# Edits to an antibody Fv directed at the putative nuclease HARBI1

The site on HARBI1, a putative nuclease from Clupeocephala, posed a mixed chemical problem. A loop of alternating aspartates, glycines and a phenylalanine lay near a helical surface carrying both nonpolar and basic side chains. An antibody covering both had to replace the water around charged groups and backbone while also fitting the helix. All structures and outcomes here were computed by modelling, and none was confirmed in the laboratory.

Target sequence: MCPSGFPNVIGAIDCTHVPIKAPPGPNEGDFVNRKGFHSVNVQMVCDSMFHITNVEAKWPGSVHDSRIFRESHLCTLFERGDFDGILLGDRGYACRQYFMTPFPEPNPGPQTRYNAALARTRARIEMTFGQLKGRFQCLKSLRVAPDRACDIIVACAILHNIATIRKERTPVVGVQPDDDLQPVHLDQPSGRAARDRIVEHHFSI

Starting Fv: VH: QVQLKESGPGLVAPSQSLSITCTVSGFPLRYYRVNWVRQPPGKGLEWLGMIDSNGVAYYNSALKSRLSISKDNSKSQVFLKMNSLHTDDTARYYCARNGPYHLRYWGQGTTLTVSS VL: DIQMTQSPASLSASVGETVTITCRASGNVDYFLAWYQQKQGKSPQLLVYYLSNLADGVPSRFSGSGSGTQYSLKINSLQPEDFGSYYCQHSDFTSYTFGGGTKLEIK

Structure prediction before any mutation:
């Protein structure tokens, strides 16, 4: 049972930056994120048990989360209508029929309750990033080339899942703040309609 | 490979009860909704109900008093029960797995005849 | 509860023709509309979902469109394999409603 109040949540999705050594060559700037350090931008999806169910560890740190999703194999699978459920993301993603995001200016009542429930449920992906980086301290600064960094990130995600299944000690970490001050594209009209329908059916009370 | 297969009694007397089982494979039942749809001979499709991933059932309002949908995730089975059968319940009964707003995968259906 | 009224109930056409099947809803269905094809003796198969998206393997001669309460499935340049029955379907998150169906027959 997902405690989200949302129907059929498949996972919470977000990206996290993994700092890396500045790569040599003309493409070094591609890895500089908006906070000014070199990184790989890594997309992950987690479920209600904090299992990482999807990892995209191949994008330079300058690439926005919404582009990473749009160009991912995961996006292709969802667009084909093969999954029965929804992804929950922050305002940095476009709202889609299968991808619920917060209202930017929610009306009082149902929309505010929707946004609150969304934030509570999305906290699991932020906690998952904290658990991952707390368990694998190397992810706080990888002193390797980007290709090697991506391999290490995937390996750590696998080991995280093994540790989570075995209920090993979980590091105590804070939830990272939501950083969605940069909407880079518009919601789909069909996504807004789906969001409104969820509000109507699940948050009207 | 996603598959759904319906099995049922084939022939039932009026006023008796129907029990049909949908056995699924190729996906974990606990994460997907499953619908029941019937089709009387020579007629259109009629939605009967659905069971969600949490085991909560929803029903066609016209038939709600006679229907019960349940599941067993460990056996990958969904169950349809219908009470107080009439001859006009004669139909082919399908189970189908969702996408969010559509029925992506259908079983081949099983025929129920309600006759004395 | 939204009711779906599908028209025509029966349609005869020749190979190569273009046909349009209409589905009218008792209320606004937005993007929550799908179309199914059912050949005689077979299970329904998804053609269109989310109003206008073609399911995998569906030829581009099929297209879904519409807004408000009126929706259409258009089949360009009919092929022999396109004859059969067609159903529209609307879904709220917790309920599903089918249209009455359209039987497309060879002329």
């Amino acid at each position: 049972m997902c405690p989200s109040g949302f129907p059929n949540v498949i996972g919470a999705i977000d990206c996290t930056h993994v700092p890396i050594k500045a790569p040599p060559g003309p493409n070094e700037g591609d890895f500089v994120n908006r906070k000014g350090f070199h990184s790989v931008n890594v997309q992950m999806v987690c479920d209600s048990m904090f299992h990482i169910t999807n990892v995209e560890a191949k994008w330079p740190g300058s690439v926005h989360d919404s582009r990473i999703f749009r160009e991912s194999h995961l996006c292709t699978l969802f667009e084909r209508g093969d999954f029965d459920g929804i992804l929950l993301g922050d305002r940095g993603y476009a709202c889609r029929q299968y991808f619920m995001t917060p209202f930017p200016e929610p009306n009082p009542g149902p929309q505010t309750r929707y946004n609150a429930a969304l934030a509570r449920t999305r906290a699991r992906i932020e906690m998952t990033f904290g658990q991952l980086k707390g368990r694998f301290q190397c992810l706080k600064s990888l002193r390797v080339a980007p290709d090697r960094a991506c391999d290490i990130i995937v390996a750590c995600a696998i080991l995280h899942n093994i540790a989570t299944i075995r209920k090993e000690r979980t590091p105590v970490v804070g939830v990272q703040p939501d950083d969605d001050l940069q909407p880079v594209h518009l919601d789909q009209p069909s996504g807004r309609a789906a969001r409104d329908r969820i509000v109507e059916h699940h948050f009207s009370i | 490979q996603v598959q759904l297969k319906e099995s049922g009694p084939g022939l039932v007397a009026p006023s008796q009860s129907l029990s049909i089982t949908c056995t699924v494979s190729g996906f974990p039942l606990r994460y997907y909704r499953v619908n029941w749809v019937r089709q009387p001979p020579g007629k259109g499709l009629e939605w009967l109900g659905m069971i969600d991933s949490n085991g909560v059932a929803y029903y066609n309002s016209a038939l709600k008093s006679r229907l019960s949908i349940s599941k067993d995730n460990s056996k990958s089975q969904v169950f349809l029960k219908m009470n107080s059968l009439h001859t006009d319940d004669t139909a082919r009964y399908y189970c189908a797995r969702n996408g969010p707003y559509h029925l992506r995968y259908w079983g081949q259906g099983t025929t129920l005849t309600v006759s004395s | 509860d939204i009711q779906m009224t599908q028209s025509p109930a029966s349609l005869s056409a020749s190979v190569g023709e273009t046909v349009t099947i209409t589905c009218r809803a008792s209320g606004n269905v937005d993007y929550f509309l799908a179309w199914y094809q059912q050949k005689q003796g077979k299970s329904p198969q998804l053609l269109v979902y989310y109003l206008s998206n073609l399911a995998d393997g569906v030829p581009s001669r099929f297209s879904g469109s519409g807004s408000g309460t009126q929706y259409s499935l258009k089949i360009n340049s009919l092929q022999p394999e396109d004859f059969g029955s067609y159903y529209c379907q609307h879904s709220d998150f917790t309920s599903y409603t089918f249209g009455g169906g359209t039987k497309l027959e060879i002329k």

Residues are numbered sequentially along each chain, not by an antibody scheme. Each candidate was made from, and compared with, the best design so far, called the reference.

(1) Heavy R33S and heavy R104K were introduced together. R33 had touched target N8 and held target D84 through a salt bridge and a backbone hydrogen bond, while R104 had paired with target D82. The candidate ranked far lower and had no reliable pose. Serine cannot form a salt bridge, and lysine offers fewer hydrogen-bond donors than arginine, so either edit could have loosened the hold on the acidic loop.

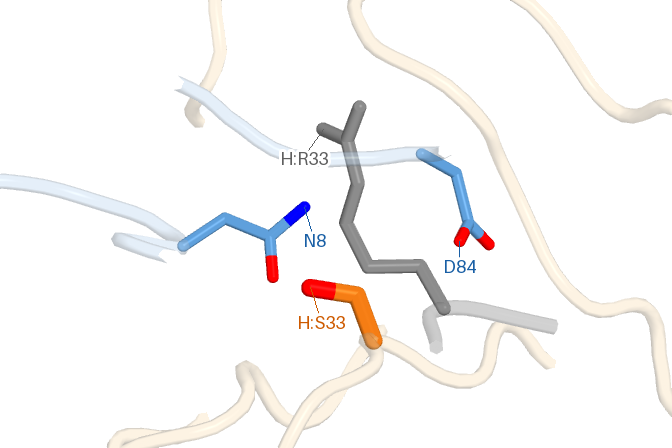
Heavy R33S near target N8 and D84, with the old side chain in gray, the new one in orange and target residues in blue. The close-ups each come from a single predicted structure, whose polar contacts are dashed; the text follows the consensus of the predictions, so the two can differ.

(2) Heavy H102R replaced a CDR-H3 histidine that hydrogen-bonded to the backbone of target G81. Predicted binding was weaker. The model could not place the complex with confidence, leaving it unclear how the longer side chain sat in this setting.

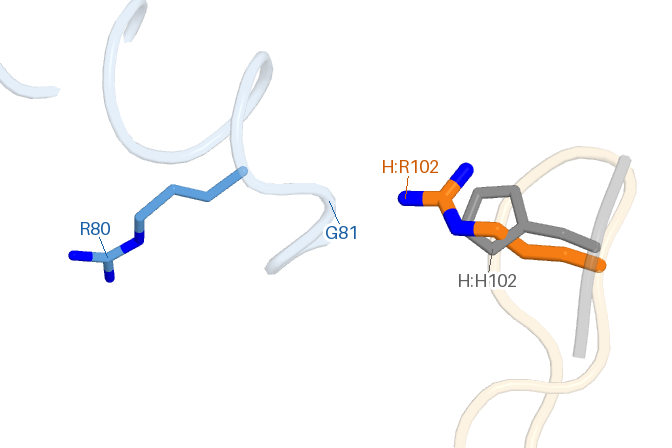
Heavy H102R beside target R80 and G81.

(3) Heavy N98G, P100L and H102Y altered CDR-H3. N98 had rested against target D84, P100 had grazed target F83, D84 and G85, and H102 had bonded to the target G81 backbone. The ranking was essentially unchanged, and the reference stood. G98 barely reached D84, L100 packed against target G85, I86 and Y98, and Y102 kept the G81 bond. Light H90 also gained a hydrogen bond to target R197. Gains and losses may have cancelled.

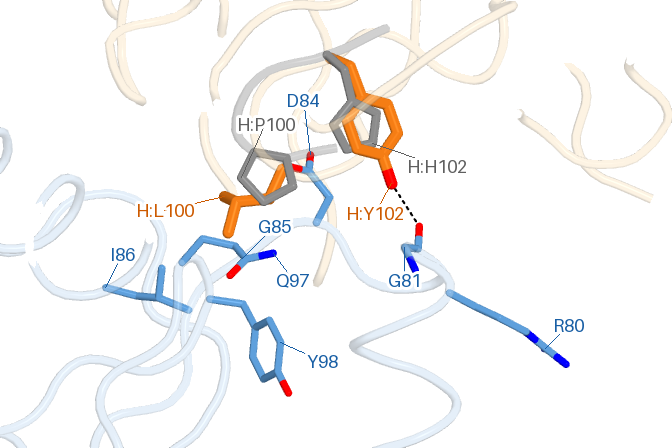
Heavy P100L and H102Y with target R80, G81, D84, G85, I86, Q97 and Y98.

(4) Heavy R33E changed the salt-bridge partner of target D84, and light N28S changed a residue at the fringe of target R197. Predicted binding was much weaker, and no dependable pose emerged. Placing a carboxylate against D84 was the likelier cause, although the light-chain edit was not tested separately.

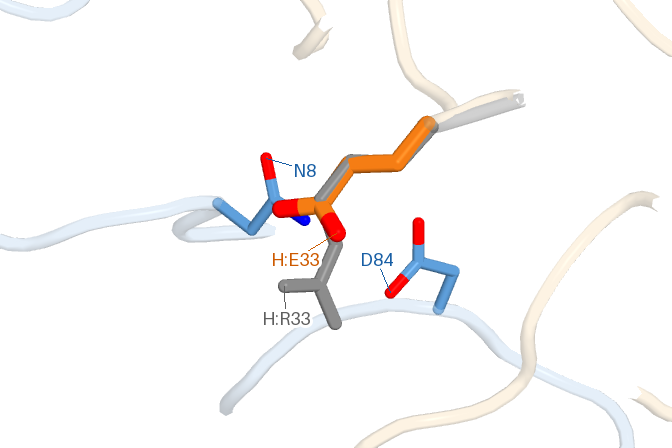
Heavy R33E near target N8 and D84, with the variant laid onto the earlier design's pose.

(5) Heavy N98H put an imidazole in place of the amide that lay against target D84. The modelled interaction got weaker. H98 still touched D84, but heavy R33 lost its packing against target N8. The larger ring may have crowded its neighbours, which would fit the apparent tolerance of glycine in candidate 3.

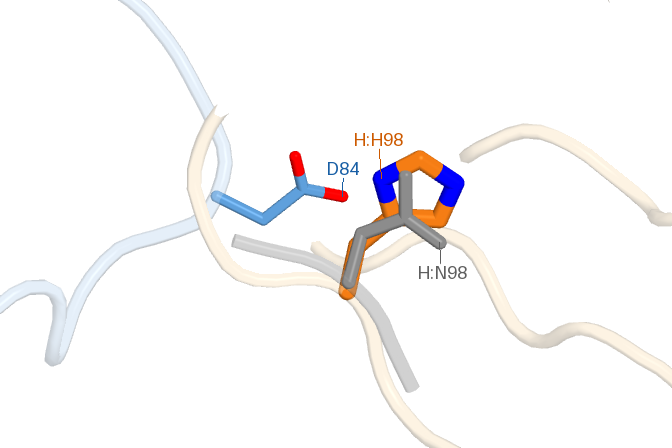
Heavy N98H beside target D84.

(6) Light Y31S and Y50L removed aromatic rings that had packed against target P189 and S190 and against target Q97, respectively. This candidate ranked lower. S31 made no lasting contact, whereas L50 still reached Q97. Light Y49 lost its bond to the target R80 backbone, and new contacts from heavy P100 and Y101 did not make up the difference. Serine was probably too small to cover the start of the helix, though both edits may have contributed.

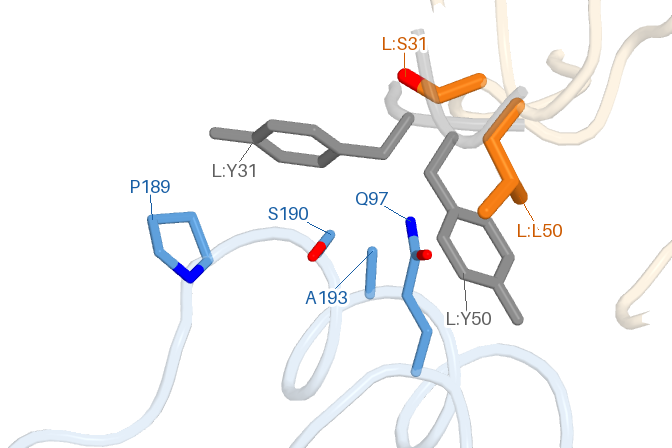
Light Y31S and Y50L with target Q97, P189, S190 and A193.

(7) Heavy Y101L was combined with light S91I and D92R. Y101 had brushed target Q97 and A194, S91 had brushed target R197, and D92 had packed against target H201. The modelled interaction got much weaker, and the binding geometry was uncertain. An arginine near R197 and H201 could have introduced repulsion, but its effect could not be separated from those of the two aliphatic replacements.

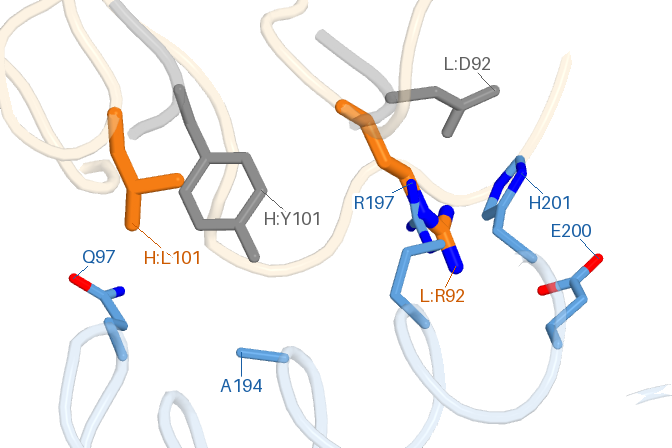
Light D92R and heavy Y101L, laid onto the earlier design's pose, with target Q97, A194, R197, E200 and H201.

(8) Heavy N54L exchanged a CDR-H2 asparagine, in contact with target M1, for a nonpolar residue of similar size. The candidate ranked far lower, with no convincing placement on the target. That modest contact did not explain so large a loss; the asparagine may have supported the shape of its own loop.

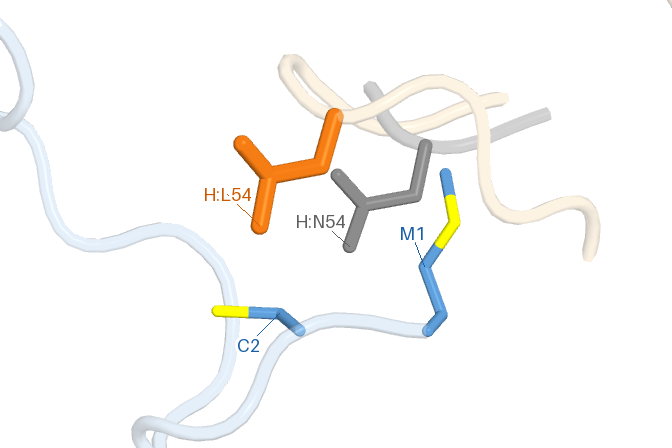
Heavy N54L near target M1 and C2.

(9) Heavy N98T, heavy Y101S and light D30G came next. N98 had packed against target D84, Y101 had lightly touched target Q97 and A194, and D30 had lain against target A193. Predicted binding was far weaker, and the pose was unresolved. Branching beside D84, loss of an aromatic ring and added flexibility in CDR-L1 were all plausible causes.

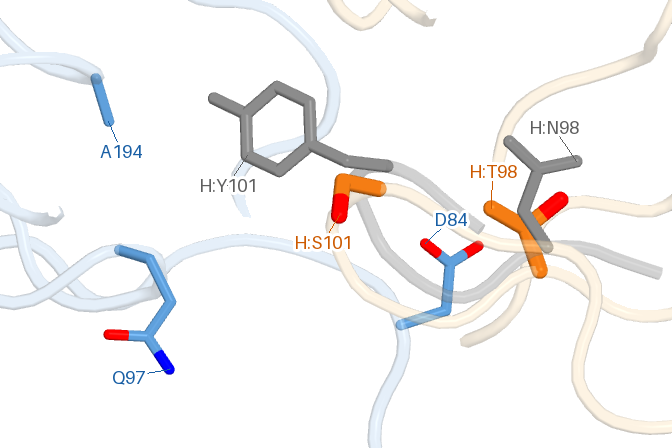
Heavy N98T and Y101S with target D84, Q97 and A194.

(10) Heavy P100N replaced the proline that skimmed target F83, D84 and G85. The candidate ranked higher and became the reference. N100 packed against G85 and hydrogen-bonded to its backbone. Elsewhere, light F93 reached target H202, and heavy S53 lost its bond to target N8. Unlike proline, or the leucine of candidate 3, asparagine has a side chain that can pair with exposed backbone, which probably suited this loop.

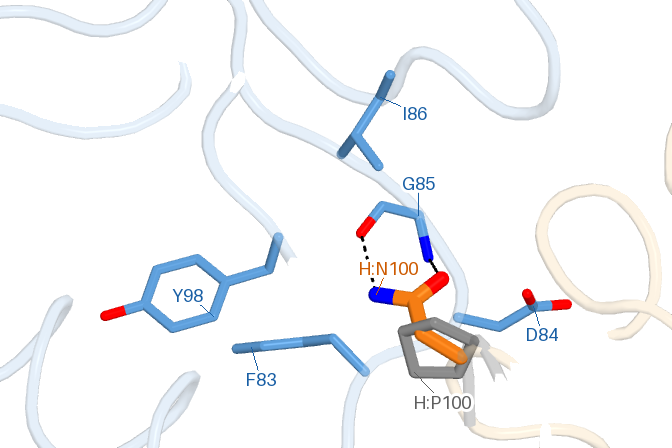
Heavy P100N with target F83, D84, G85, I86 and Y98.

(11) Heavy H102R was tested on the new reference, where histidine still bonded to the target G81 backbone. Predicted binding held about level, and the edit was not kept. R102 bonded to the target E79 backbone and packed against G81. Heavy R97 switched from the backbone of target D82 to that of G81, and heavy Y32 and N100 gained backbone partners, but light D56 lost its salt bridge to target R80. The contacts seemed to have been traded without net gain.

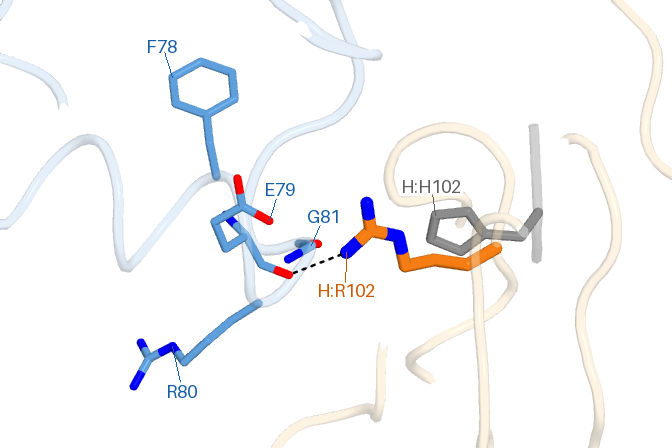
Heavy H102R with target F78, E79, R80 and G81.

(12) Heavy R97V was joined by light N28T and F93Y. R97 had bonded to the target D82 backbone, N28 had barely met target R197, and F93 had packed among target P7, R197, I198, H201 and H202. The ranking fell sharply, and the model settled on no clear pose. Valine could not supply the arginine's hydrogen bond, and the added hydroxyl at light 93 may have fitted poorly in a close-packed site. No single edit could be blamed.

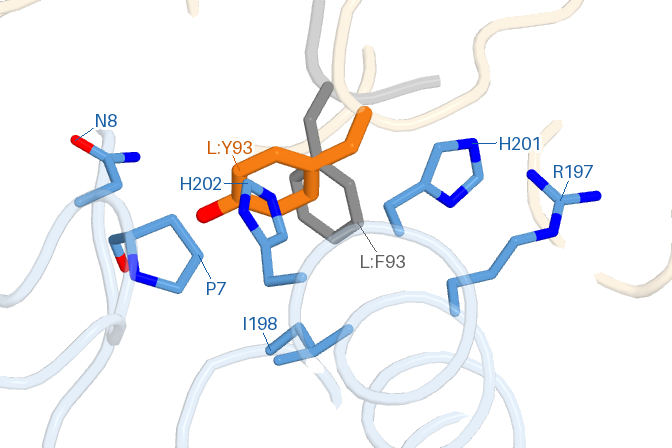
Light F93Y among target P7, N8, R197, I198, H201 and H202.

(13) Heavy G99A and H102R were paired. G99 had made glancing contact with target G81, F83 and D84, and H102 had bonded to the G81 backbone. The modelled interaction stayed much the same, so the reference was retained. A99 packed against G81, R102 again reached the target E79 backbone, and heavy N100 gained a backbone hydrogen bond with D84. Loss of the salt bridge from heavy R104 to target D82 may have offset these gains.

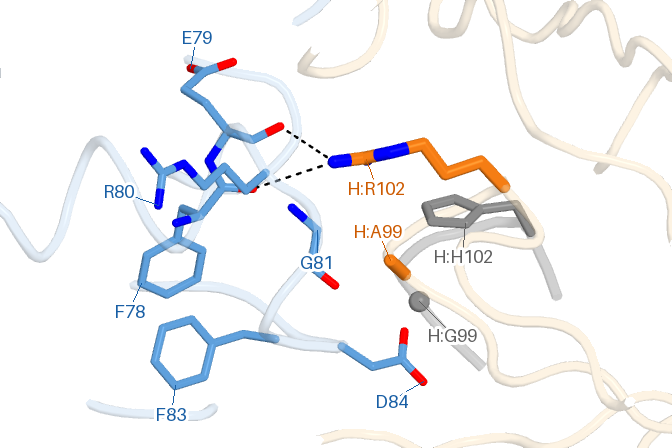
Heavy H102R and G99A with target F78, E79, R80, G81, F83 and D84.

(14) Heavy Y31F, S53Q and G99A changed residues that made only marginal contact: Y31 with target D84, S53 with target N8, and G99 with target G81, F83 and D84. Predicted binding was stronger, and all three edits were carried forward. Q53 packed against N8 and hydrogen-bonded to both the side chain and backbone of D84. F31 and A99 remained peripheral, while heavy N100 gained a backbone bond with D84. The longer reach of glutamine was an attractive explanation, but it was not isolated.

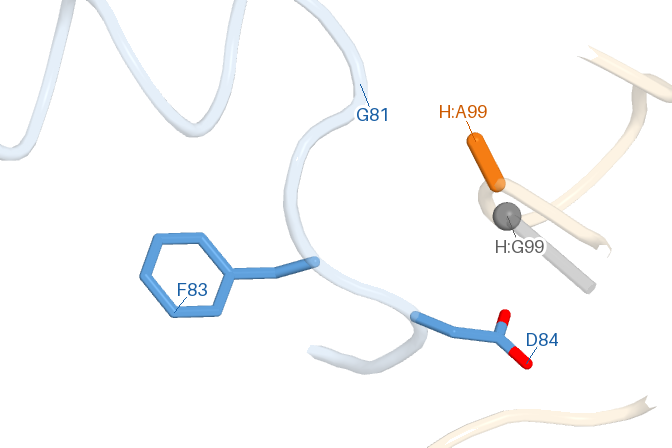
Heavy G99A with target G81, F83 and D84.

(15) Heavy R33K and N98Y both altered neighbours of target D84, which R33 had held by a salt bridge and a backbone bond and N98 by packing. The candidate ranked much lower and lacked a trustworthy pose. Lysine kept the charge but not the geometry of arginine. Tyrosine was bulkier still than the histidine of candidate 5, so crowding alone might have accounted for the loss.

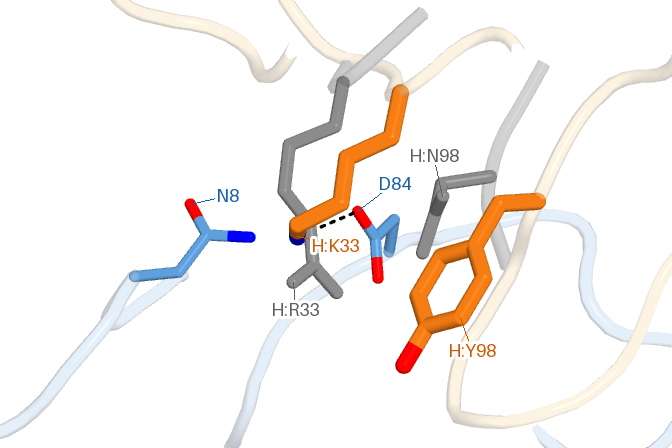
Heavy R33K and N98Y near target N8 and D84.

(16) Light Y49E replaced a framework tyrosine that bonded to the target E79 backbone. The ranking hardly moved, and the edit was set aside. E49 had no persistent contact. Light H90 gained a bond to target R197, while heavy R33, heavy N100 and light Y50 each lost some packing. The tyrosine's bond appeared dispensable in this design.

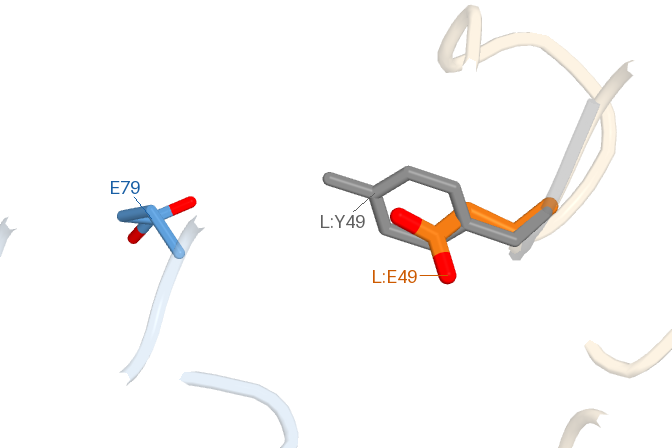
Light Y49E near target E79.

(17) Heavy H102R was combined with light Y96W. Neither old residue had a stable target contact in the current reference. The modelled interaction got stronger, and both edits were kept. R102 bonded to the target E79 backbone and packed against G81, while W96 stayed off the target. Heavy N100 added a bond to the target F83 backbone and packed against D84, though heavy R33, heavy Q53 and light Y50 lost some packing. Because H102R had not helped earlier, the gain may have depended on the changed background or on W96 supporting CDR-H3 from within the Fv.

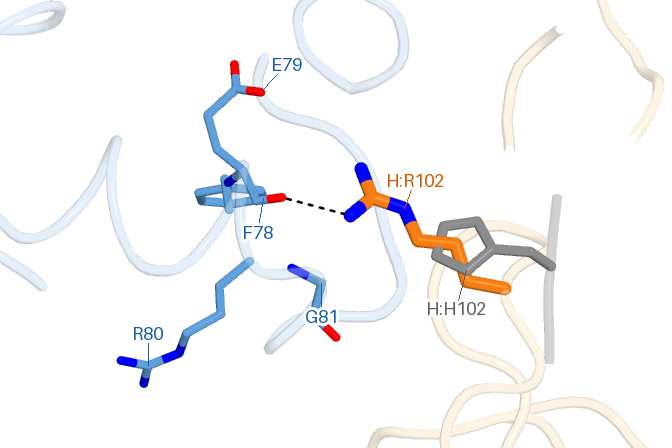
Heavy H102R with target F78, E79, R80 and G81.

Candidate 17 was the best design overall, ranking far higher than the start and giving a confidently predicted interface. It carried heavy Y31F, S53Q, G99A, P100N and H102R, together with light Y96W.

Final Fv: VH: QVQLKESGPGLVAPSQSLSITCTVSGFPLRFYRVNWVRQPPGKGLEWLGMIDQNGVAYYNSALKSRLSISKDNSKSQVFLKMNSLHTDDTARYYCARNANYRLRYWGQGTTLTVSS VL: DIQMTQSPASLSASVGETVTITCRASGNVDYFLAWYQQKQGKSPQLLVYYLSNLADGVPSRFSGSGSGTQYSLKINSLQPEDFGSYYCQHSDFTSWTFGGGTKLEIK

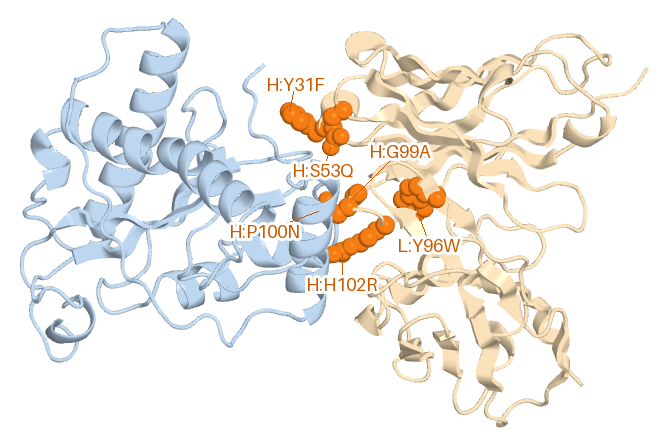
The final complex, with the target in pale blue, the binder in pale orange and side chains that differ from the start as orange spheres.

The predictions favored a polar heavy-chain surface against target residues E79 to G85, centred on D84. Arginine at heavy 33 supplied the salt bridge, glutamine at heavy 53 added hydrogen bonds, and asparagine at heavy 100 paired with the backbone around D84. Heavy Y32, R97, R102 and R104 bonded to the rest of this backbone, although the value of R102 depended on context. Against the helix, the predictions favored light-chain aromatics: Y31 over target P189, S190 and A193, F32 over A193, A194 and R197, and F93 among P7, R197, I198, H201 and H202.

The clearest edits to avoid, each tested alone, were histidine at heavy 98 and leucine at heavy 54. Every candidate that replaced heavy R33, R97, Y101 or R104, shortened light Y31, made light 92 basic or added a hydroxyl to light F93 also ranked lower, but always alongside other edits. Those warnings were less certain, and the predictions favored leaving these residues in place.